# Side-chain edits in a minibinder against a bacterial CMP deaminase

A tryptophan on one of the target's helices is the most distinctive residue of this site, offering both a broad aromatic face and a hydrogen-bond donor. The target is a bacterial CMP deaminase, and the binder is a 67-residue miniprotein. All structures and changes in binding here come from computation, not from experiment.

Target sequence: MSKWHQRYIDLAHTVASWSKDPSTKVGAVIVSPNREVLSTGYNGFPRGMIDRPDWYADREFKHKHVVHAEANAILNAARYGVRLQGCTLYVTHPPCPSCARTIAQAGIEFVVYDIPTDEGFKERWPLQTMKEAFTLYNLQTSELTPLSL

Starting binder: GRLFLNFDGGPEDEEELRAAARRFFEAMRDDDEDDAEAERAFRRLLRAFRKAFRRHQRRRRRRRRRR

Backbone model:
């Protein structure tokens, strides 16, 4: 694994720290084929919506209204007319199938994702189902492993 | 190319982040992963993001205080 993948994942983790979600902070960075950072995003309520802590603490309300980091990065690029065809998306968590479809439709070709280190992640996140979606949607994905350098 | 940020920072925060991201991109143009200048520029980019976050949090706390 090259230092480029690790650097962009580190940046995605820095972006994730902006999230107001108390339990799950996700960050995403979109990078051009020439390694230029084109967009960033973190999970949160839509622009203009008040970021009330009690709304983030209410799981049902939060899941209904939160925009995922991947979608925010893609839509931030769209707000400024930035072309995403052939780009790489770096994200701190495996994208769910819904985000994977959005990523594919944006023209993004490559996804590099990190795996949360907490032991409960695998129990809460159906990673096998997510990987099946990546294959179905023809996304080229790579799981970041620190020892693969 | 341009860096587009999804946050509600002030204009100076966005300008600082864009400048740091541009310096990092320029330092990387030679594809040298071990370039000390590229590594320094990347570390500065990370610090700029963290600094912008801390400024944002301080501004929110001051607006919410009743002292």
């Amino acid at each position: 694994m090259s230092k480029w993948h690790q650097r962009y994942i580190d940046l995605a983790h820095t972006v994730a720290s902006w999230s107001k979600d108390p339990s799950t902070k996700v960050g995403a960075v979109i990078v051009s084929p020439n390694r230029e950072v084109l967009s960033t995003g973190y999970n949160g309520f839509p622009r203009g919506m008040i970021d009330r802590p009690d709304w983030y603490a209410d799981r049902e309300f939060k899941h209904k209204h939160v925009v995922h980091a991947e979608a925010n990065a893609i839509l931030n690029a769209a707000r400024y007319g930035v072309r995403l065809q052939g780009c790489t998306l770096y994200v701190t968590h495996p994208p769910c199938p819904s985000c994977a479809r959005t990523i594919a439709q944006a023209g993004i070709e490559f996804v590099v994702y990190d795996i949360p280190t907490d032991e409960g992640f695998k129990e809460r996140w159906p990673l096998q189902t997510m990987k099946e979606a990546f294959t179905l949607y023809n996304l080229q994905t790579s799981e970041l492993t620190p020892l693969s350098l | 190319g341009r860096l587009f940020l999804n946050f509600d920072g002030g204009p100076e925060d966005e300008e600082e982040l864009r400048a740091a991201a541009r310096r990092f991109f320029e330092a990387m143009r030679d594809d040298d992963e071990d370039d000390a200048e590229a590594e320094r520029a990347f570390r500065r980019l990370l610090r700029a993001f963290r600094k912008a976050f801390r400024r944002h949090q301080r501004r929110r706390r001051r607006r919410r205080r009743r002292r």

The binder's N-terminal loop runs past the target's Val37, Asn76 and Tyr80. Its first helix meets target Trp4 and Tyr8, while its second follows the target helix from Arg7 through Leu11 to that tryptophan, Trp18. Every edit is to the binder, and each variant is built on and compared with the baseline, the best design so far.

## F42Y and F53T

In the binder's second helix, Phe42 rests against target Arg7 and Asp10, and Phe53 against Ser17 and Trp18. The variant ranks lower. It cannot be placed reliably on the target, and either the added hydroxyl or the lost ring could be responsible.

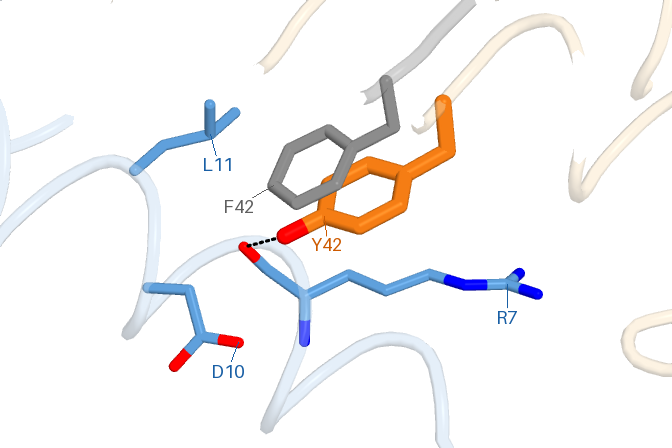
F42Y beside target Arg7, Asp10 and Leu11, with the old side chain gray, the new one orange and target residues blue. These views use one predicted model apiece and draw its polar contacts as dashes; a bond that most other predictions lack is treated as absent in the text.

## D32N, E33A and L46A

Binder Asp32 grazes target Trp4. Glu33 lies against the target's Ser2, Lys3 and Trp4, with a backbone hydrogen bond to Arg7, and Leu46 touches target Leu11. Predicted affinity decreases. The pose is uncertain; trimming two contacting side chains to alanine may remove too much surface.

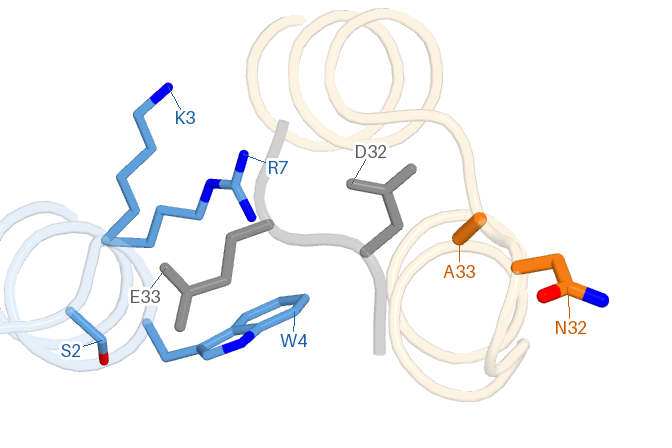
E33A and D32N, laid onto the earlier pose, near target Ser2, Lys3, Trp4 and Arg7.

## L3I, A52P and F53M

Binder Leu3 touches target Val37, Ala52 has no steady partner, and Phe53 meets target Ser17 and Trp18. This combination ranks worse, and no dependable pose emerges. A helix-breaking proline is a plausible culprit, though it is not tested alone.

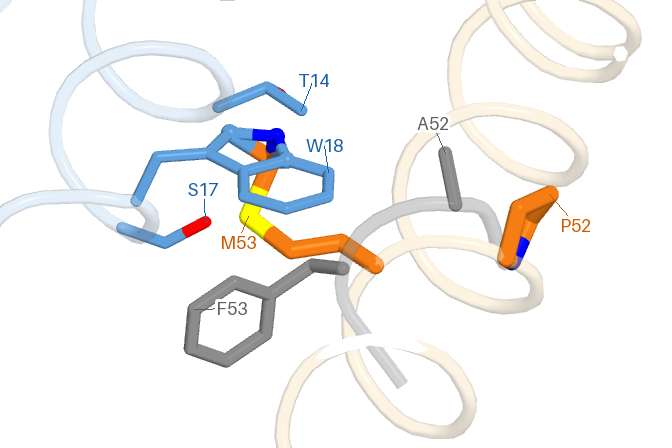
F53M and A52P with target Thr14, Ser17 and Trp18.

## F4H

Phe4, in the binder's opening loop, sits against target Tyr80 and Val82. With histidine there, the rank is essentially unchanged. His4 keeps Tyr80, gives up Val82 and makes a backbone hydrogen bond to target Asn76, apparently an even trade. The starting design remains the baseline.

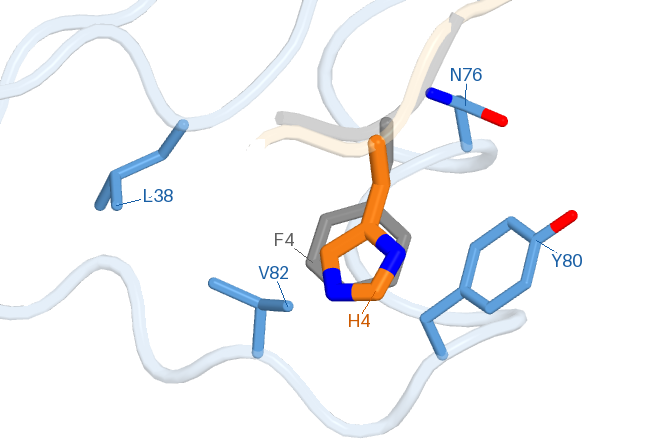
F4H among target Leu38, Asn76, Tyr80 and Val82.

## F53H

Binder Phe53, which contacts target Ser17 and Trp18, now changes alone. The variant is expected to be a stronger binder and becomes the baseline. His53 keeps the Trp18 contact, so a smaller, more polar ring may suit this spot.

The binder's loop also rearranges. Asn6 trades its hydrogen bond to target Arg47 for one to the Tyr42 backbone, Leu5's backbone picks up Arg47, and Arg2 lets go of target Glu36. These shifts could contribute too.

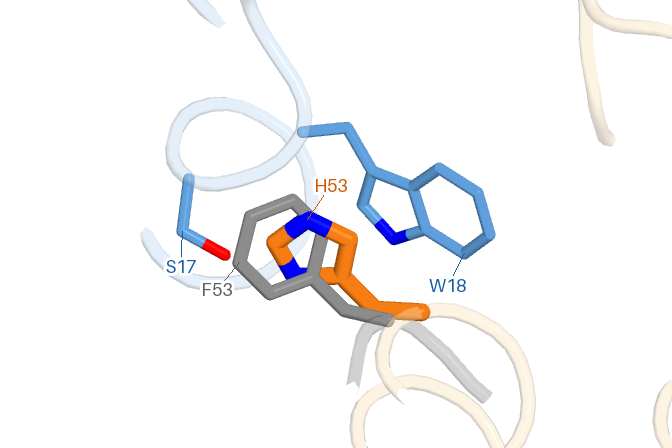
F53H next to target Ser17 and Trp18.

## L46K

Binder Leu46 lies against target Leu11. Lysine here is inferior by the score. The model finds no convincing pose, perhaps because a charge is a poor replacement in a leucine-to-leucine contact.

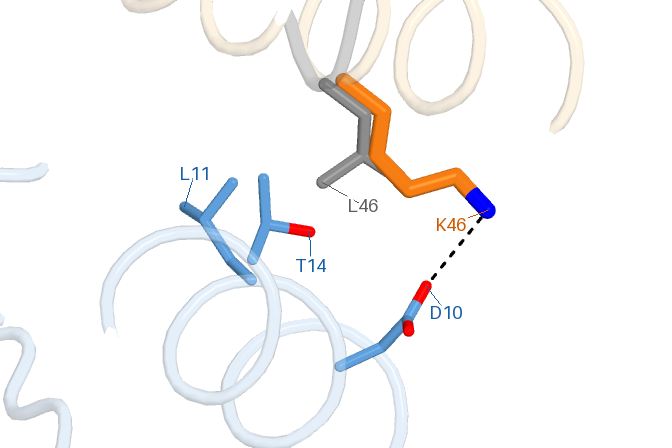
L46K near target Asp10, Leu11 and Thr14.

## E33R and L46V

Binder Glu33 touches target Trp4 and hydrogen-bonds to Ser2, Lys3 and Arg7, while Leu46 meets target Leu11. The pair ranks about level with the baseline and is not kept.

Arg33 ends up near the like-charged target Arg35, and Val46 only brushes Leu11 and Thr14. Binder Asp31 and Asp34 lose their salt bridges. New contacts, from binder Phe24 to target Val37 and from Ala38 to Trp4, may compensate.

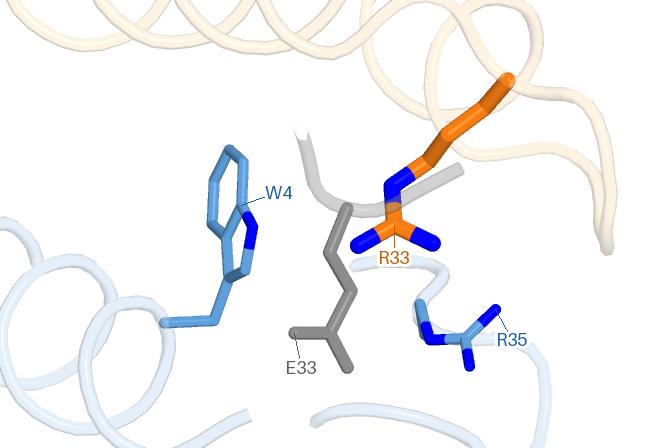
E33R, with the old binder laid onto the new pose, near target Trp4 and Arg35.

## L3A and F49H

Binder Leu3 now only skims target Leu38, whereas Phe49 nestles against target Leu11, Val15 and Thr40. Predicted affinity falls.

Ala3 reaches target Ser39, Asn76 and Tyr80. His49 keeps Val15 and hydrogen-bonds to Trp18, but leaves Leu11 and Thr40, and the binder's Leu5 backbone loses its bond to target Arg47. Giving up hydrophobic cover on Leu11 may be the cost, though the edits cannot be separated.

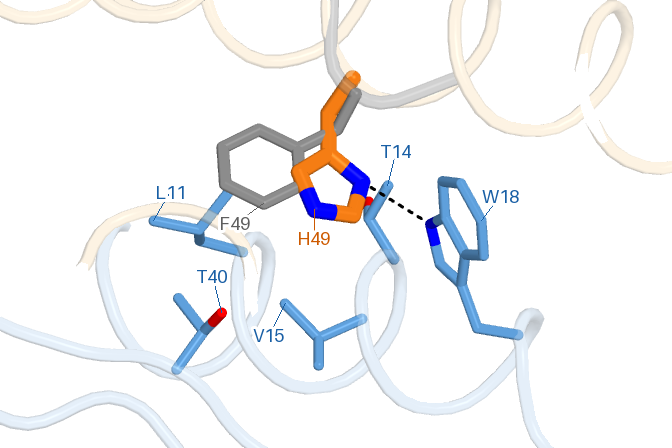
F49H with target Leu11, Thr14, Val15, Trp18 and Thr40.

## A52R

In this baseline, binder Ala52 touches target Trp18. Arginine ranks far lower, with no trustworthy placement. A long, charged side chain probably does not fit where a methyl group meets the indole.

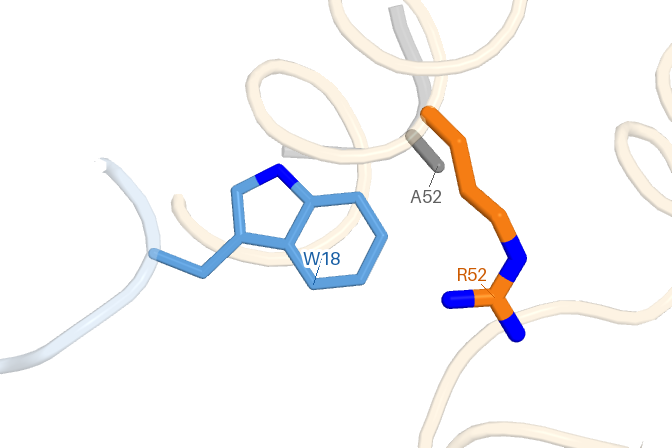
A52R beside target Trp18.

## F42W

Binder Phe42 contacts target Arg7, Asp10 and Leu11. The tryptophan variant is expected to be a weaker binder. Trp42 retains Arg7 and Leu11 and swaps Asp10 for Tyr8, while binder Glu33 loses its packing against target Ser2. The larger ring may be too bulky for the helices to settle together.

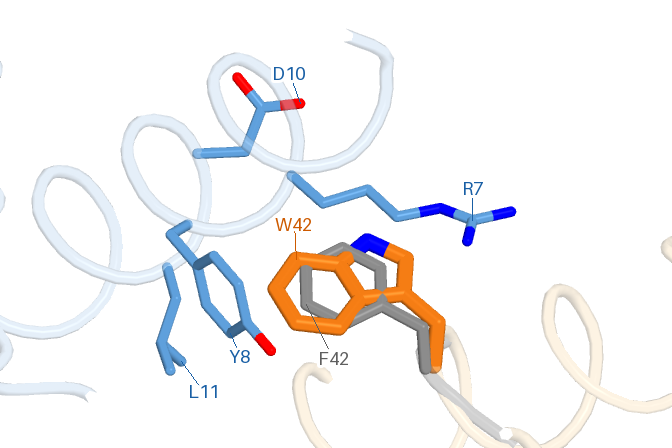
F42W among target Arg7, Tyr8, Asp10 and Leu11.

## F7Y, F42R and H56A

Binder Phe7 leans on target Trp18 and Tyr42, binder Phe42 on Arg7, Asp10 and Leu11, and His56 on Trp18. Together these edits rank far worse, leaving the binding mode unresolved. Arginine beside target Arg7 and disturbed packing around Trp18 are both possible causes.

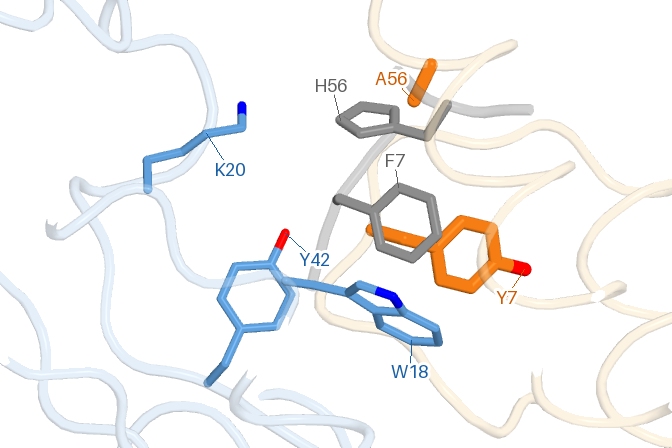
F7Y and H56A near target Trp18, Lys20 and Tyr42.

## F42T

Threonine replaces the binder ring lying across target Arg7, Asp10 and Leu11. Predicted affinity decreases sharply, and the pose is unreliable. Threonine is short, polar and unfavorable in helices, so it likely fills this space poorly.

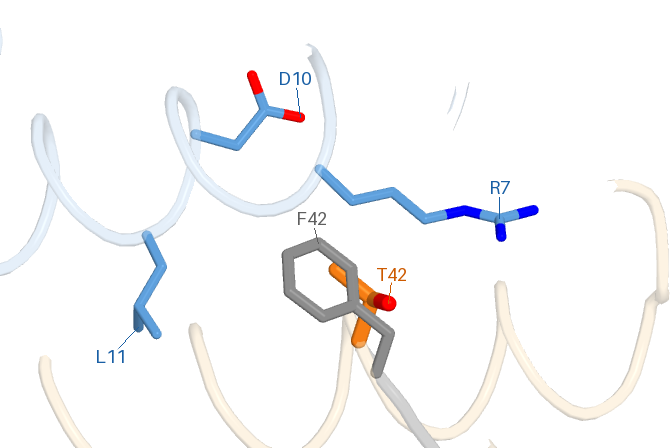
F42T facing target Arg7, Asp10 and Leu11.

## F42L

Leucine takes the place of binder Phe42, against the same three target residues. This variant is superior by the score and is carried forward.

Leu42 itself contacts only Arg7, and binder Glu33 loses several contacts. However, binder Met28 gains target Arg7 and Tyr8, and Phe24 gains Val37. A medium-sized hydrophobic residue may let the first helix seat better, which would fit the poorer results with both tryptophan and threonine.

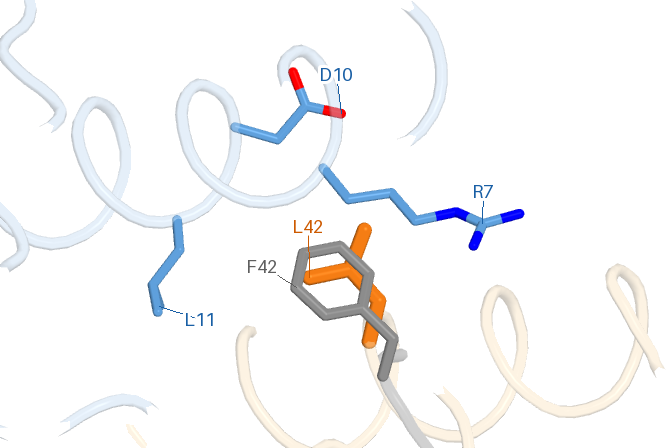
F42L alongside target Arg7, Asp10 and Leu11.

## N6P, E39D and F49M

Binder Asn6 touches target Tyr42, Glu39 forms a salt bridge with target Arg7, and Phe49 covers Leu11, Val15 and Thr40. Predicted affinity increases, and all three edits enter the baseline.

Pro6 fits against target Trp18, Thr40 and Tyr42, and may stiffen the loop. Asp39 preserves the salt bridge. Met49 reaches Trp18 while, unlike the earlier histidine, staying on Leu11. Binder Phe24 also moves onto Leu11. No one edit can be credited.

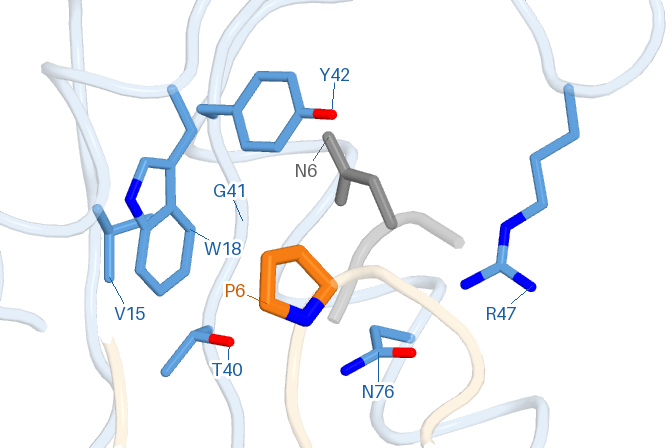
N6P surrounded by target Val15, Trp18, Thr40, Gly41, Tyr42, Arg47 and Asn76.

## F4M

Binder Phe4 still touches target Tyr80 and Val82, and its backbone now hydrogen-bonds to Thr40 and Asn76. Methionine makes no appreciable difference to the rank, so phenylalanine stays. Met4 adds target Leu38 and Ser39 and drops the Asn76 bond but keeps those to Thr40, suggesting that the backbone matters more here than the side chain.

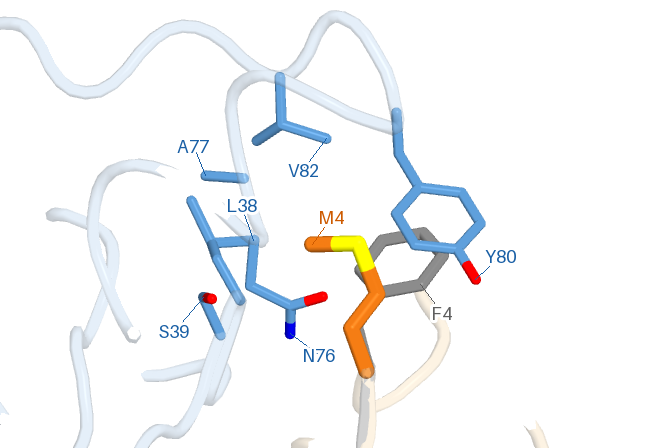
F4M with target Leu38, Ser39, Asn76, Ala77, Tyr80 and Val82.

## F4H and R50N

Binder Phe4 has the contacts just described, and Arg50 makes only glancing contact with target Thr14 and Trp18. The variant ranks higher and becomes the baseline.

His4 keeps the backbone bonds and Tyr80 but loses Val82. Asn50 hydrogen-bonds to target Trp18, which binder Leu5 now touches too. F4H alone was neutral earlier, which hints at R50N, but the baseline was different then and R50N is never isolated.

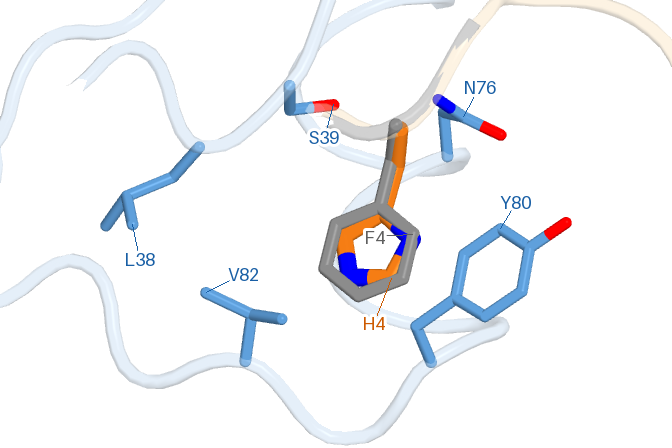
F4H near target Leu38, Ser39, Asn76, Tyr80 and Val82.

## What this target wants

The best design overall carries F4H, N6P, E39D, F42L, F49M, R50N and F53H. It ranks far better than the start, and its interface is predicted with confidence.

Final binder: GRLHLPFDGGPEDEEELRAAARRFFEAMRDDDEDDAEADRALRRLLRAMNKAHRRHQRRRRRRRRRR

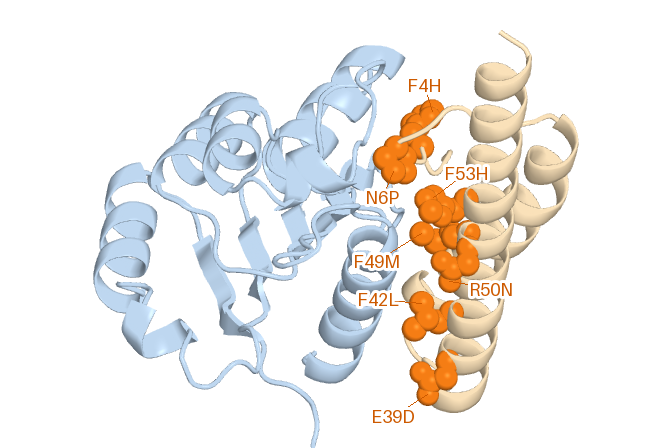
The final complex, with the target pale blue, the binder pale orange and side chains that differ from the start as orange spheres.

The predictions favor surrounding target Trp18 from two directions: Leu5, Pro6 and Phe7 from the binder's loop, and Met49, His53 and a hydrogen-bonding Asn50 from its second helix. The loop also holds target Thr40 and Asn76 through the backbone at position 4, where phenylalanine, histidine and methionine all serve.

Around target Leu11, they favor hydrophobic side chains at binder positions 24, 42, 45, 46 and 49, with leucine the best of those tried at 42. Acidic residues supply the modelled salt bridges: binder Glu33, Asp35 and Asp39 to target Arg7, Asp31 to Arg35, and Asp8 to Arg47.

They disfavor tryptophan or threonine at binder position 42, lysine at 46 and arginine at 52. Proline at 52, arginine at 42 and histidine at 49 are also suspect, although each was tried only alongside other edits.